Biochemist: The target is an ADF-H domain-containing protein from Autobranchia: MAQNVQVCEVPQEVVDKLKKFRFRKEKNIAAIMLKVEKKTMKIIIEEEFDDCTIDELQAELPASQPRYLVISYVRHHDDGRVSYPLCFVFSSPVGCHPEQQMMYAGSVLCLIQTLGLTKTFDIRNPEEFDEEWLLQQLGKV

The starting minibinder is: HSRYEELERLFEKFRRVFKKLFSSSGGGGDDDDDDDDDFSASIDDLREELEKILREFKEFLKQ

Predicted complex (target, then binder):
Amino acid sequence: MAQNVQVCEVPQEVVDKLKKFRFRKEKNIAAIMLKVEKKTMKIIIEEEFDDCTIDELQAELPASQPRYLVISYVRHHDDGRVSYPLCFVFSSPVGCHPEQQMMYAGSVLCLIQTLGLTKTFDIRNPEEFDEEWLLQQLGKV
Amino acid sequence: HSRYEELERLFEKFRRVFKKLFSSSGGGGDDDDDDDDDFSASIDDLREELEKILREFKEFLKQ
């Protein structure tokens, strides 16, 4: 089948890790932060967070560099249900160099398609990324 | 126009299309009238537009 356009490669080991993360059974908030390794033009796992808060994740986002953040969230619904949506956030701060922003942009579709991600969002300022914002976005989708 | 400015324009265009593609998958009600260039596009059209933008960027990298 025809190749999709992509700028950076997603190594199979990263794909495998994210697929395993998707099916984790723990009932706490966790996340994986991804970055582009410019030297190799590959997506790498920068850091993994287990049993964390959205505020802690916000604090880890660089103010002037892009990142991807894959979050296993714990959502408590008004009717008492609890769900565990897998959320993808593309952080592309306004102050970033546009070449760097485009390298990240060029890989986001491949990640979304490969992992079957449906709850995807983007932000231009790490400070807008908090739990209230995330819940609002999840209510829209 | 500088190469820097061209890349900025390309990224902003990418973001506008990206937001429409994934906002529409959520069953929106969002108002996207702030830019007339992209309204009423189908999902396939939006996908193709993103690919065009990325091809332009890849050509930019080759110099």
């Amino acid at each position: 089948m025809a190749q999709n356009v992509q700028v950076c490669e997603v190594p199979q080991e990263v794909v495998d890790k994210l697929k395993k993360f998707r099916f984790r059974k723990e009932k706490n908030i966790a996340a994986i932060m991804l970055k582009v390794e410019k030297k190799t033009m590959k997506i790498i796992i920068e850091e993994e967070f287990d049993d964390c808060t959205i505020d802690e994740l916000q604090a880890e986002l660089p103010a002037s560099q892009p990142r991807y953040l894959v979050i296993s969230y714990v959502r408590h619904h008004d009717d008492g249900r609890v769900s565990y949506p897998l959320c993808f956030v593309f952080s592309s701060p306004v102050g970033c160099h546009p070449e760097q922003q485009m390298m990240y942009a060029g890989s986001v579709l491949c990640l979304i398609q490969t992992l079957g991600l449906t709850k995807t969002f983007d932000i231009r300022n790490p400070e807008e990324f908090d739990e209230e914002w995330l819940l609002q976005q999840l209510g829209k989708v | 126009h500088s190469r820097y400015e061209e890349l900025e324009r390309l990224f902003e265009k990418f973001r506008r299309v990206f937001k429409k593609l994934f906002s529409s998958s959520g069953g929106g009600g969002d108002d996207d009238d702030d830019d007339d260039d992209d309204f009423s596009a189908s999902i396939d059209d939006l996908r193709e537009e993103l690919e065009k933008i990325l091809r332009e960027f890849k050509e930019f990298l080759k110099q």

Structural biologist: Structures and outcomes alike are computed rather than measured, with each effect drawn from comparing predicted interfaces.

Biochemist: What does the first round, L7F/F11K/L54F, do?

Structural biologist: In binder helix 1, Leu7 touches target Pro98 and Glu99, while Phe11 meets target Phe90, Ser92, Gln101, Met102 and Ala105. In helix 2, Leu54 contacts target Val5 and Gly106. The trio is expected to reduce affinity. No reliable pose emerges; burying lysine's charge may contribute.

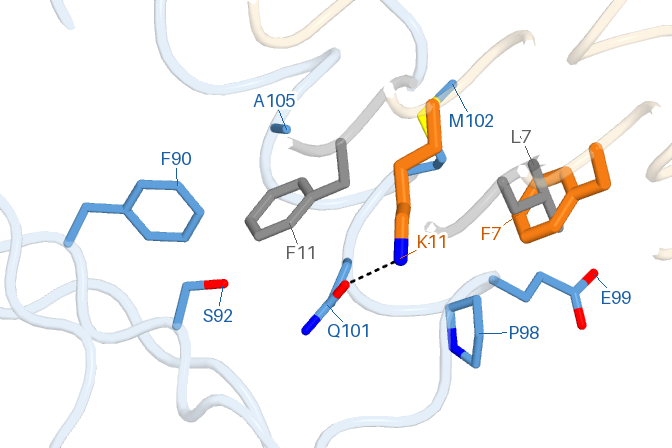
F11K and L7F near target Phe90, Pro98 and Met102, with old side chains gray, new ones orange and target residues blue. Each close-up shows one of several predicted models, with close polar atoms joined by dashes; some don't hold up in repeat predictions, and the text doesn't count them.

Biochemist: And F14Y/R55G/F57Y?

Structural biologist: Binder Phe14 touches target Ala105 and Val108, Arg55 touches target Val5, and Phe57 meets target Val7, Glu99, Met102 and Met103. These substitutions are predicted to diminish binding. The placement is uncertain, but hydroxyls may suit greasy surfaces poorly, and glycine can loosen a helix.

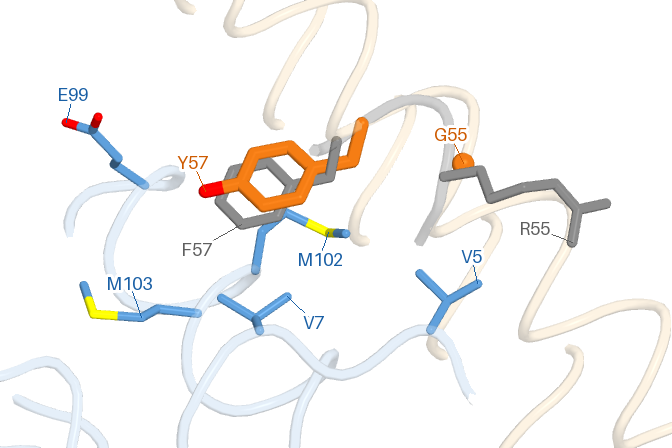
F57Y and R55G near target Val5, Val7 and Met102.

Biochemist: What about F11H/R47E/E51T?

Structural biologist: Binder Phe11 lies by target Gln101, Arg47 has no steady partner, and Glu51 touches target Val5. Predicted affinity stays about level, so the parent, our best design so far, stands. His11 hydrogen-bonds to target Gln101, perhaps offsetting lost packing, and Thr51 keeps the Val5 contact.

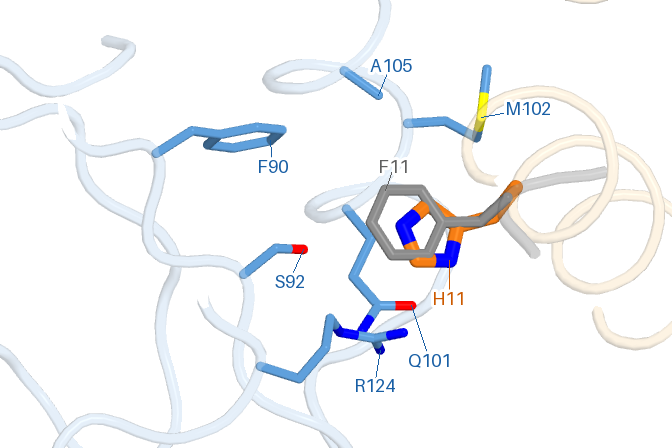
F11H beside target Gln101 and Met102.

Biochemist: How does S42E fare?

Structural biologist: Ser42, in binder helix 2, makes no lasting target contact. The substitution is expected to enhance affinity and joins the parent. Glu42 makes none either, so contacts don't explain the gain.

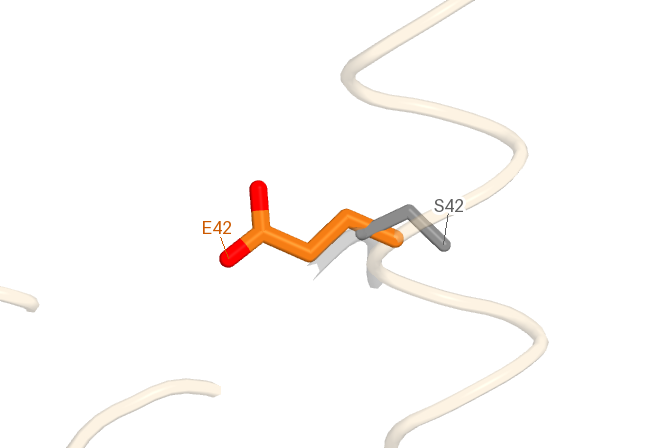
S42E, with no target residue close enough to draw.

Biochemist: What happens with L10K/E12T/F22A?

Structural biologist: Along binder helix 1, Leu10 touches target Met102, Glu12 forms a salt bridge with target Arg124, and Phe22 covers target Leu109 and Ile112. The combination is predicted to diminish binding. No clear pose results, possibly because both packing and a charge pair are removed.

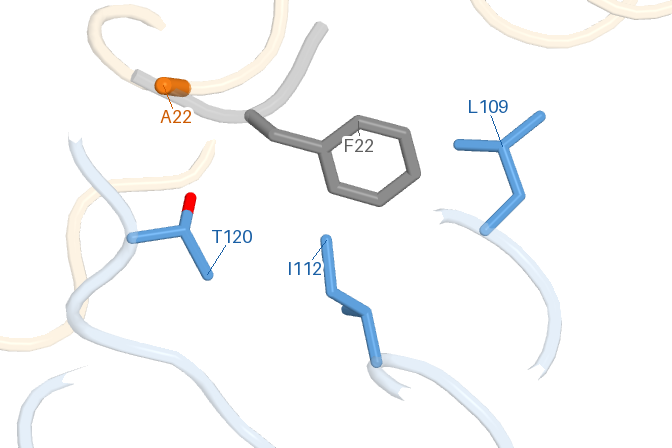
F22A near target Leu109, Ile112 and Thr120.

Biochemist: And L54Y?

Structural biologist: Binder Leu54 rests against target Val5 and Gly106. Tyrosine there is expected to reduce affinity. Its contacts are unresolved, but the ring may be too bulky so near the target's backbone.

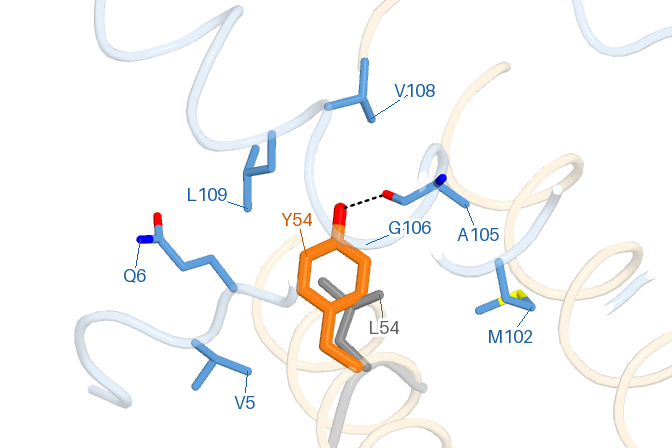
L54Y beside target Val5 and Gly106.

Biochemist: What does R15K do?

Structural biologist: Arg15, in binder helix 1, pairs with target Asp122 and lies against the like-charged target Arg124. Lysine is predicted to diminish binding. There is no dependable pose, but positive charge alone appears insufficient.

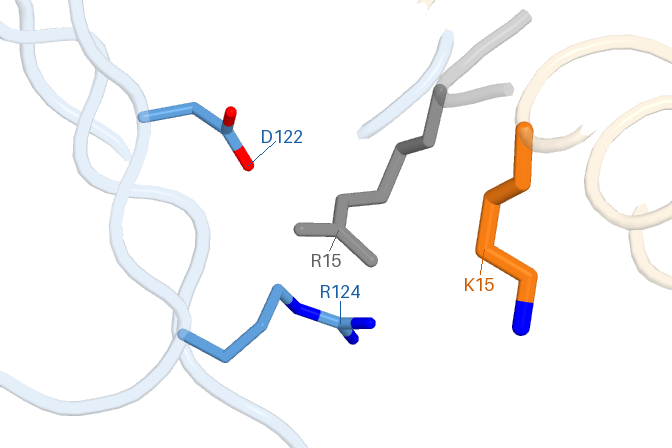
R15K overlaid on the parent's pose, with target Asp122 and Arg124.

Biochemist: How about F57Q?

Structural biologist: From binder helix 2, Phe57 reaches target Val7, Glu99, Met102 and Met103. Glutamine is expected to reduce affinity sharply. The binder finds no convincing position, probably because a polar amide cannot replace the ring on this largely hydrophobic patch.

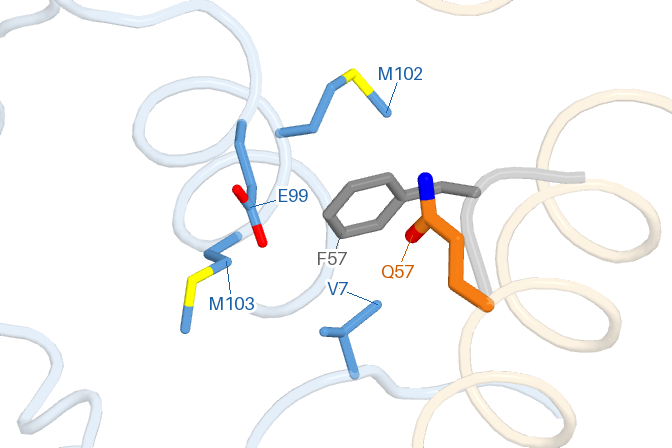
F57Q overlaid on the parent's pose, with target Val7, Met102 and Met103.

Biochemist: And R15K/F18L?

Structural biologist: Binder Arg15 pairs with target Asp122, and Phe18, a turn along, touches target Val108 and Ile112. Together the substitutions are predicted to diminish binding greatly. New contacts are uncertain, but the loss exceeds that from R15K alone, suggesting Phe18's ring matters.

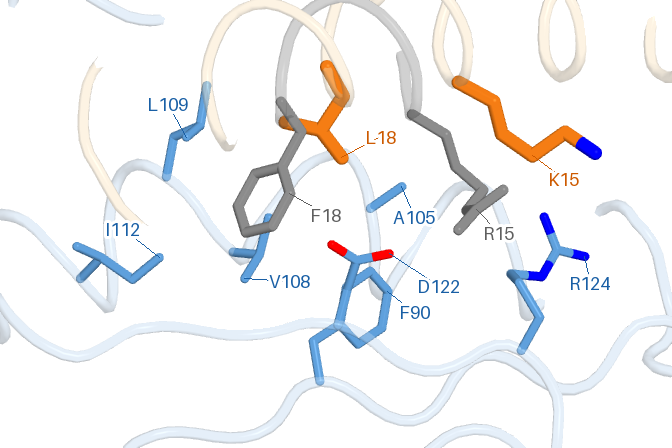
F18L and R15K near target Val108, Ile112 and Asp122.

Biochemist: What comes of L7A/F22I?

Structural biologist: Binder Leu7 contacts target Pro98 and Glu99; Phe22 contacts target Leu109 and Ile112. This pair is predicted to boost binding and is carried forward. Ala7 retains Pro98, while Ile22 meets target strand residues Thr120 and Phe121.

Binder Arg3 gains a salt bridge to target Glu99, and binder Phe60 reaches Glu99 and Met102. Binder Phe57 loses Glu99 and Met103, and binder Lys58 its hydrogen bond to target Gln6. Smaller side chains may let the helices resettle, though neither substitution can be credited alone.

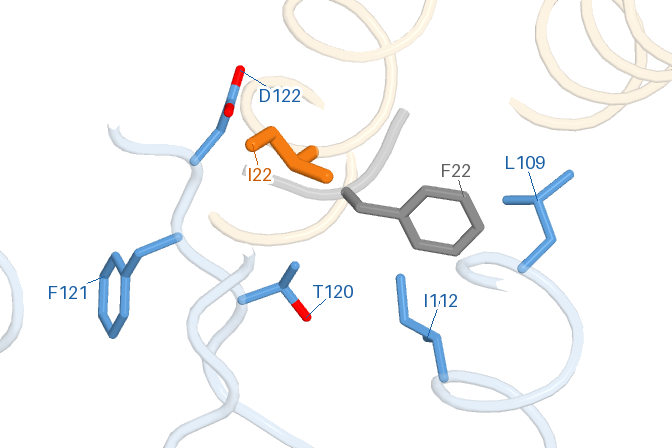
F22I among target Leu109, Ile112, Thr120 and Phe121.

Biochemist: What about R15D/F18I/L54A?

Structural biologist: Binder Arg15 pairs with target Asp122, Phe18 touches target Val108, Ile112 and now Asp122, and Leu54 meets target Val5 and Gly106. This round is expected to reduce affinity substantially. No trustworthy pose appears; repulsion between aspartates and thinner packing could both contribute.

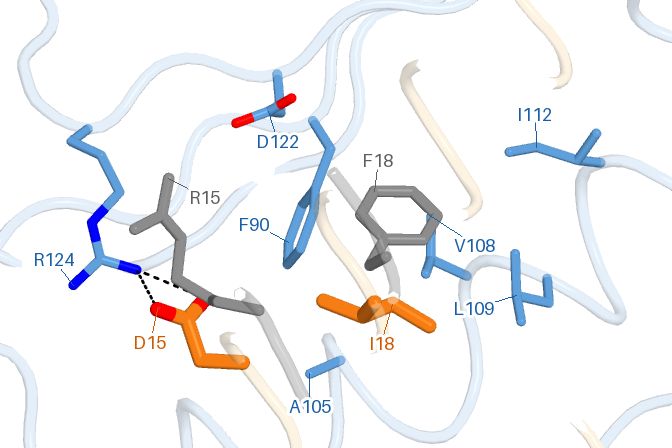
F18I and R15D near target Val108, Ile112 and Asp122.

Biochemist: And F14L?

Structural biologist: Phe14, in binder helix 1, lies on target helix residues Ala105 and Val108. Leucine is predicted to diminish binding markedly. Its placement is unclear, but it may cover these small residues less well than a broad ring.

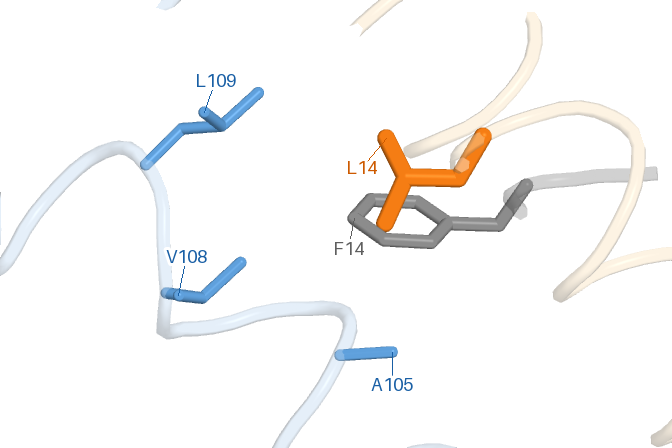
F14L beside target Ala105, Val108 and Leu109.

Biochemist: How does R15H fare?

Structural biologist: Binder Arg15 still bridges to target Asp122, close to target Arg124. Histidine is expected to enhance affinity and enters the parent. It hydrogen-bonds to Asp122 and rests against Arg124; being mostly neutral, it may avoid the repulsion arginine and lysine would face. Binder Ala7, Phe18 and Ile22 gain target Glu99, Phe90 and Asp122 respectively, while binder Phe60 loses Met102.

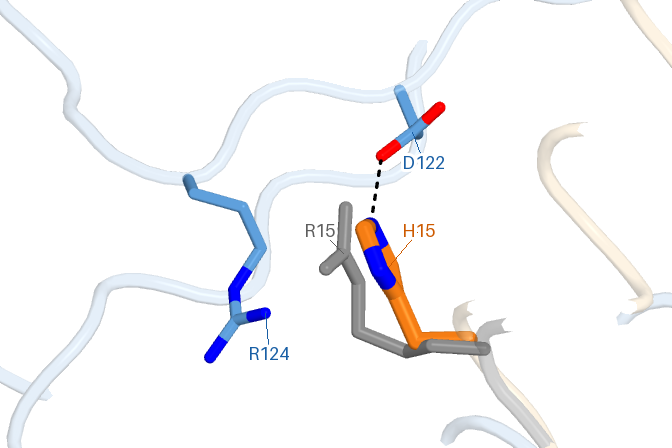
R15H beside target Asp122 and Arg124.

Biochemist: What does E51V do?

Structural biologist: Binder Glu51 touches target Val5. Predicted binding is essentially unchanged, and the parent stays. Valine keeps that contact, as threonine did, suggesting a tolerant position.

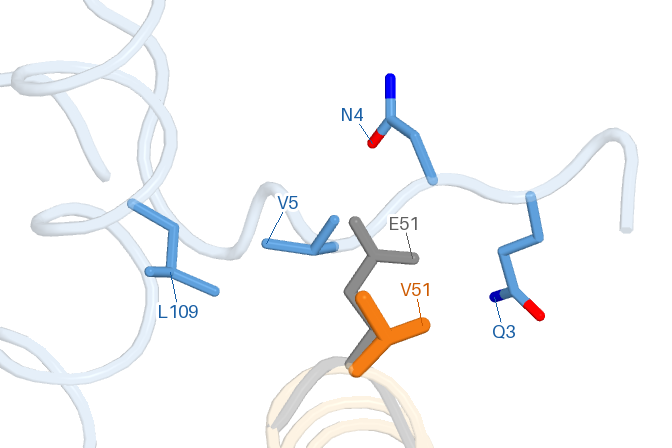
E51V near target Val5 and Leu109.

Biochemist: And G26A?

Structural biologist: Gly26, in the binder's loop, has no regular target partner. Expected affinity hardly moves, so alanine isn't kept. It only grazes target Val141, probably too lightly to matter.

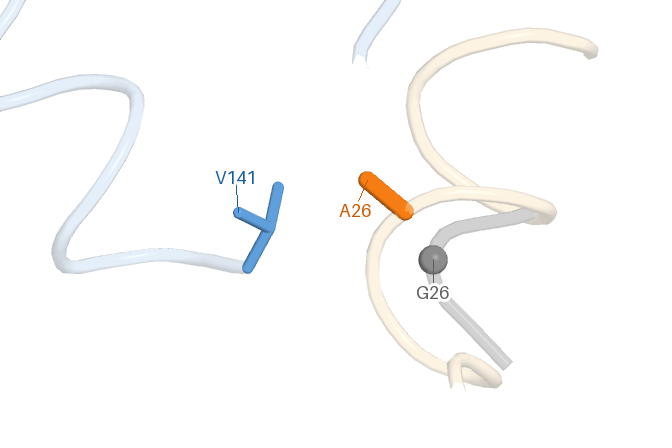
G26A near target Val141.

Biochemist: What about K58Y?

Structural biologist: In this parent, binder Lys58 again hydrogen-bonds to the backbone of target Gln6. The substitution is predicted to diminish binding. Tyr58 leans on target Val5, while binder Glu51 loses Val5 and binder Phe57 loses target Val7 and Met103. The ring may displace its neighbours.

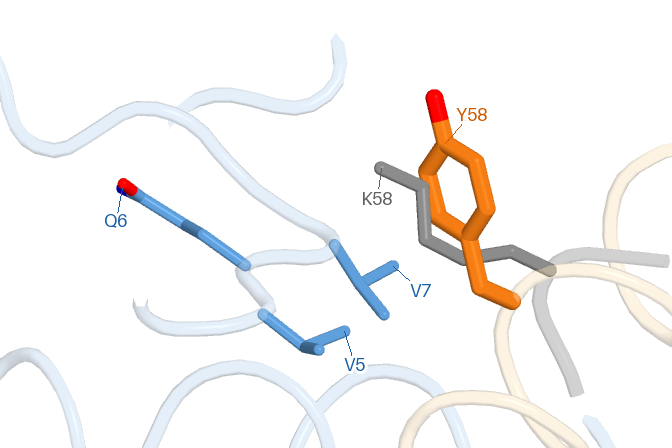
K58Y beside target Val5, Gln6 and Val7.

Biochemist: How about E8M?

Structural biologist: Glu8, in binder helix 1, touches target Pro98. Methionine is expected to reduce affinity. It keeps that contact, while the distant binder Lys58 loses its hydrogen bond; nothing local explains the result.

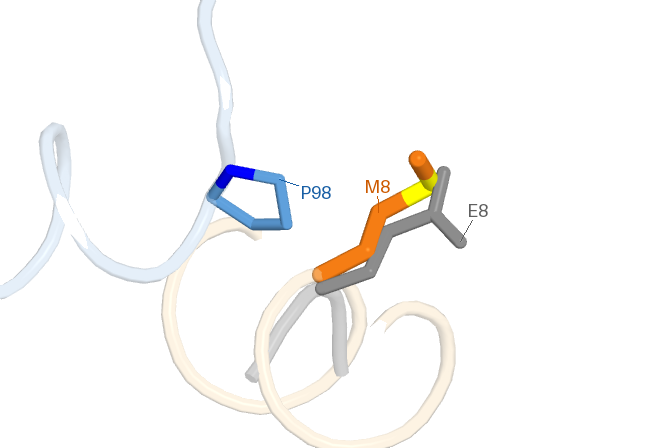
E8M beside target Pro98.

Biochemist: And L10H/F60M?

Structural biologist: Binder Leu10 contacts target Met102, and Phe60, in helix 2, contacts target Glu99. Changing both is predicted to diminish binding. Each replacement keeps its partner, but binder Phe57 loses target Met103, which it touches in this parent. Histidine may be too polar against methionine, though its effect isn't isolated.

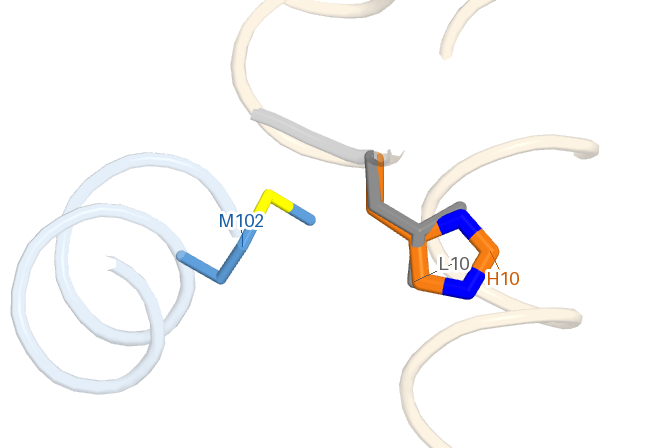
L10H beside target Met102.

Biochemist: What happens with L21F/I53V/L54T?

Structural biologist: Binder Leu21 and Ile53 only brush target Leu109 and Met102 respectively, while Leu54 touches target Val5 and Gly106. The set is predicted to boost binding and is kept. Phe21 settles on Leu109, Val53 has no steady contact, and Thr54 adds target Gln6.

Binder Phe57 gains target Ala105 and Gly106, and binder Ala7 trades Glu99 for Met102; binder Tyr4 and Phe11 lose target His97 and Phe90 respectively. Fuller coverage of Leu109 and a compact residue at 54 may both help, but their effects can't be separated.

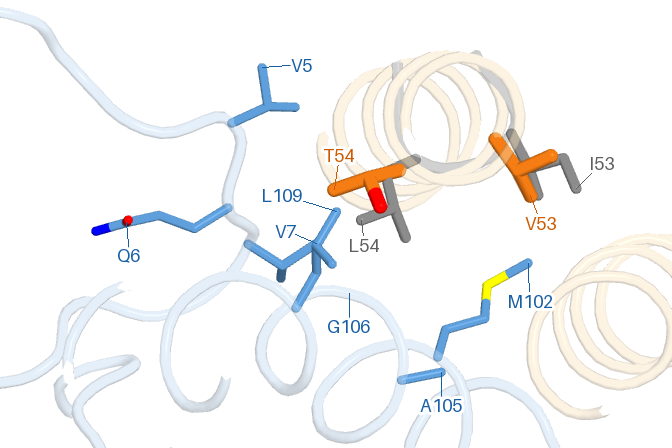
L54T and I53V near target Val5, Gln6, Met102 and Gly106.

Biochemist: Which design is best overall?

Structural biologist: The one carrying L7A/R15H/L21F/F22I/S42E/I53V/L54T, a combination expected to enhance affinity greatly over the start, with a confidently modelled interface: HSRYEEAERLFEKFHRVFKKFISSSGGGGDDDDDDDDDFSAEIDDLREELEKVTREFKEFLKQ

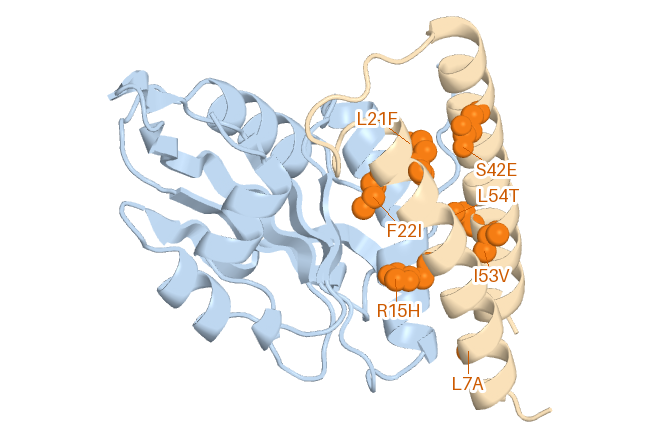
The final complex, with the target pale blue, the binder pale orange and side chains differing from the start as orange spheres.

Biochemist: What does this target want from a binder?

Structural biologist: The predictions favor phenylalanines at binder positions 14 and 57, and probably 18, against the target helix spanning Met102 to Ile112. Histidine is preferred at 15, facing target Asp122 and Arg124. Around that core, binder Arg3, Glu12 and Lys19 form salt bridges with target Glu99, Arg124 and Asp122 respectively, and binder Glu8, Glu42 and Lys58 are worth keeping. Binder Ala7, Phe21, Ile22 and Thr54 are supported only in combinations, while 51 tolerates variety and 11 appears to accept histidine.

The predictions argue against leucine at 14, glutamine at 57, lysine and probably aspartate at 15, and bulky rings at 54 or 58.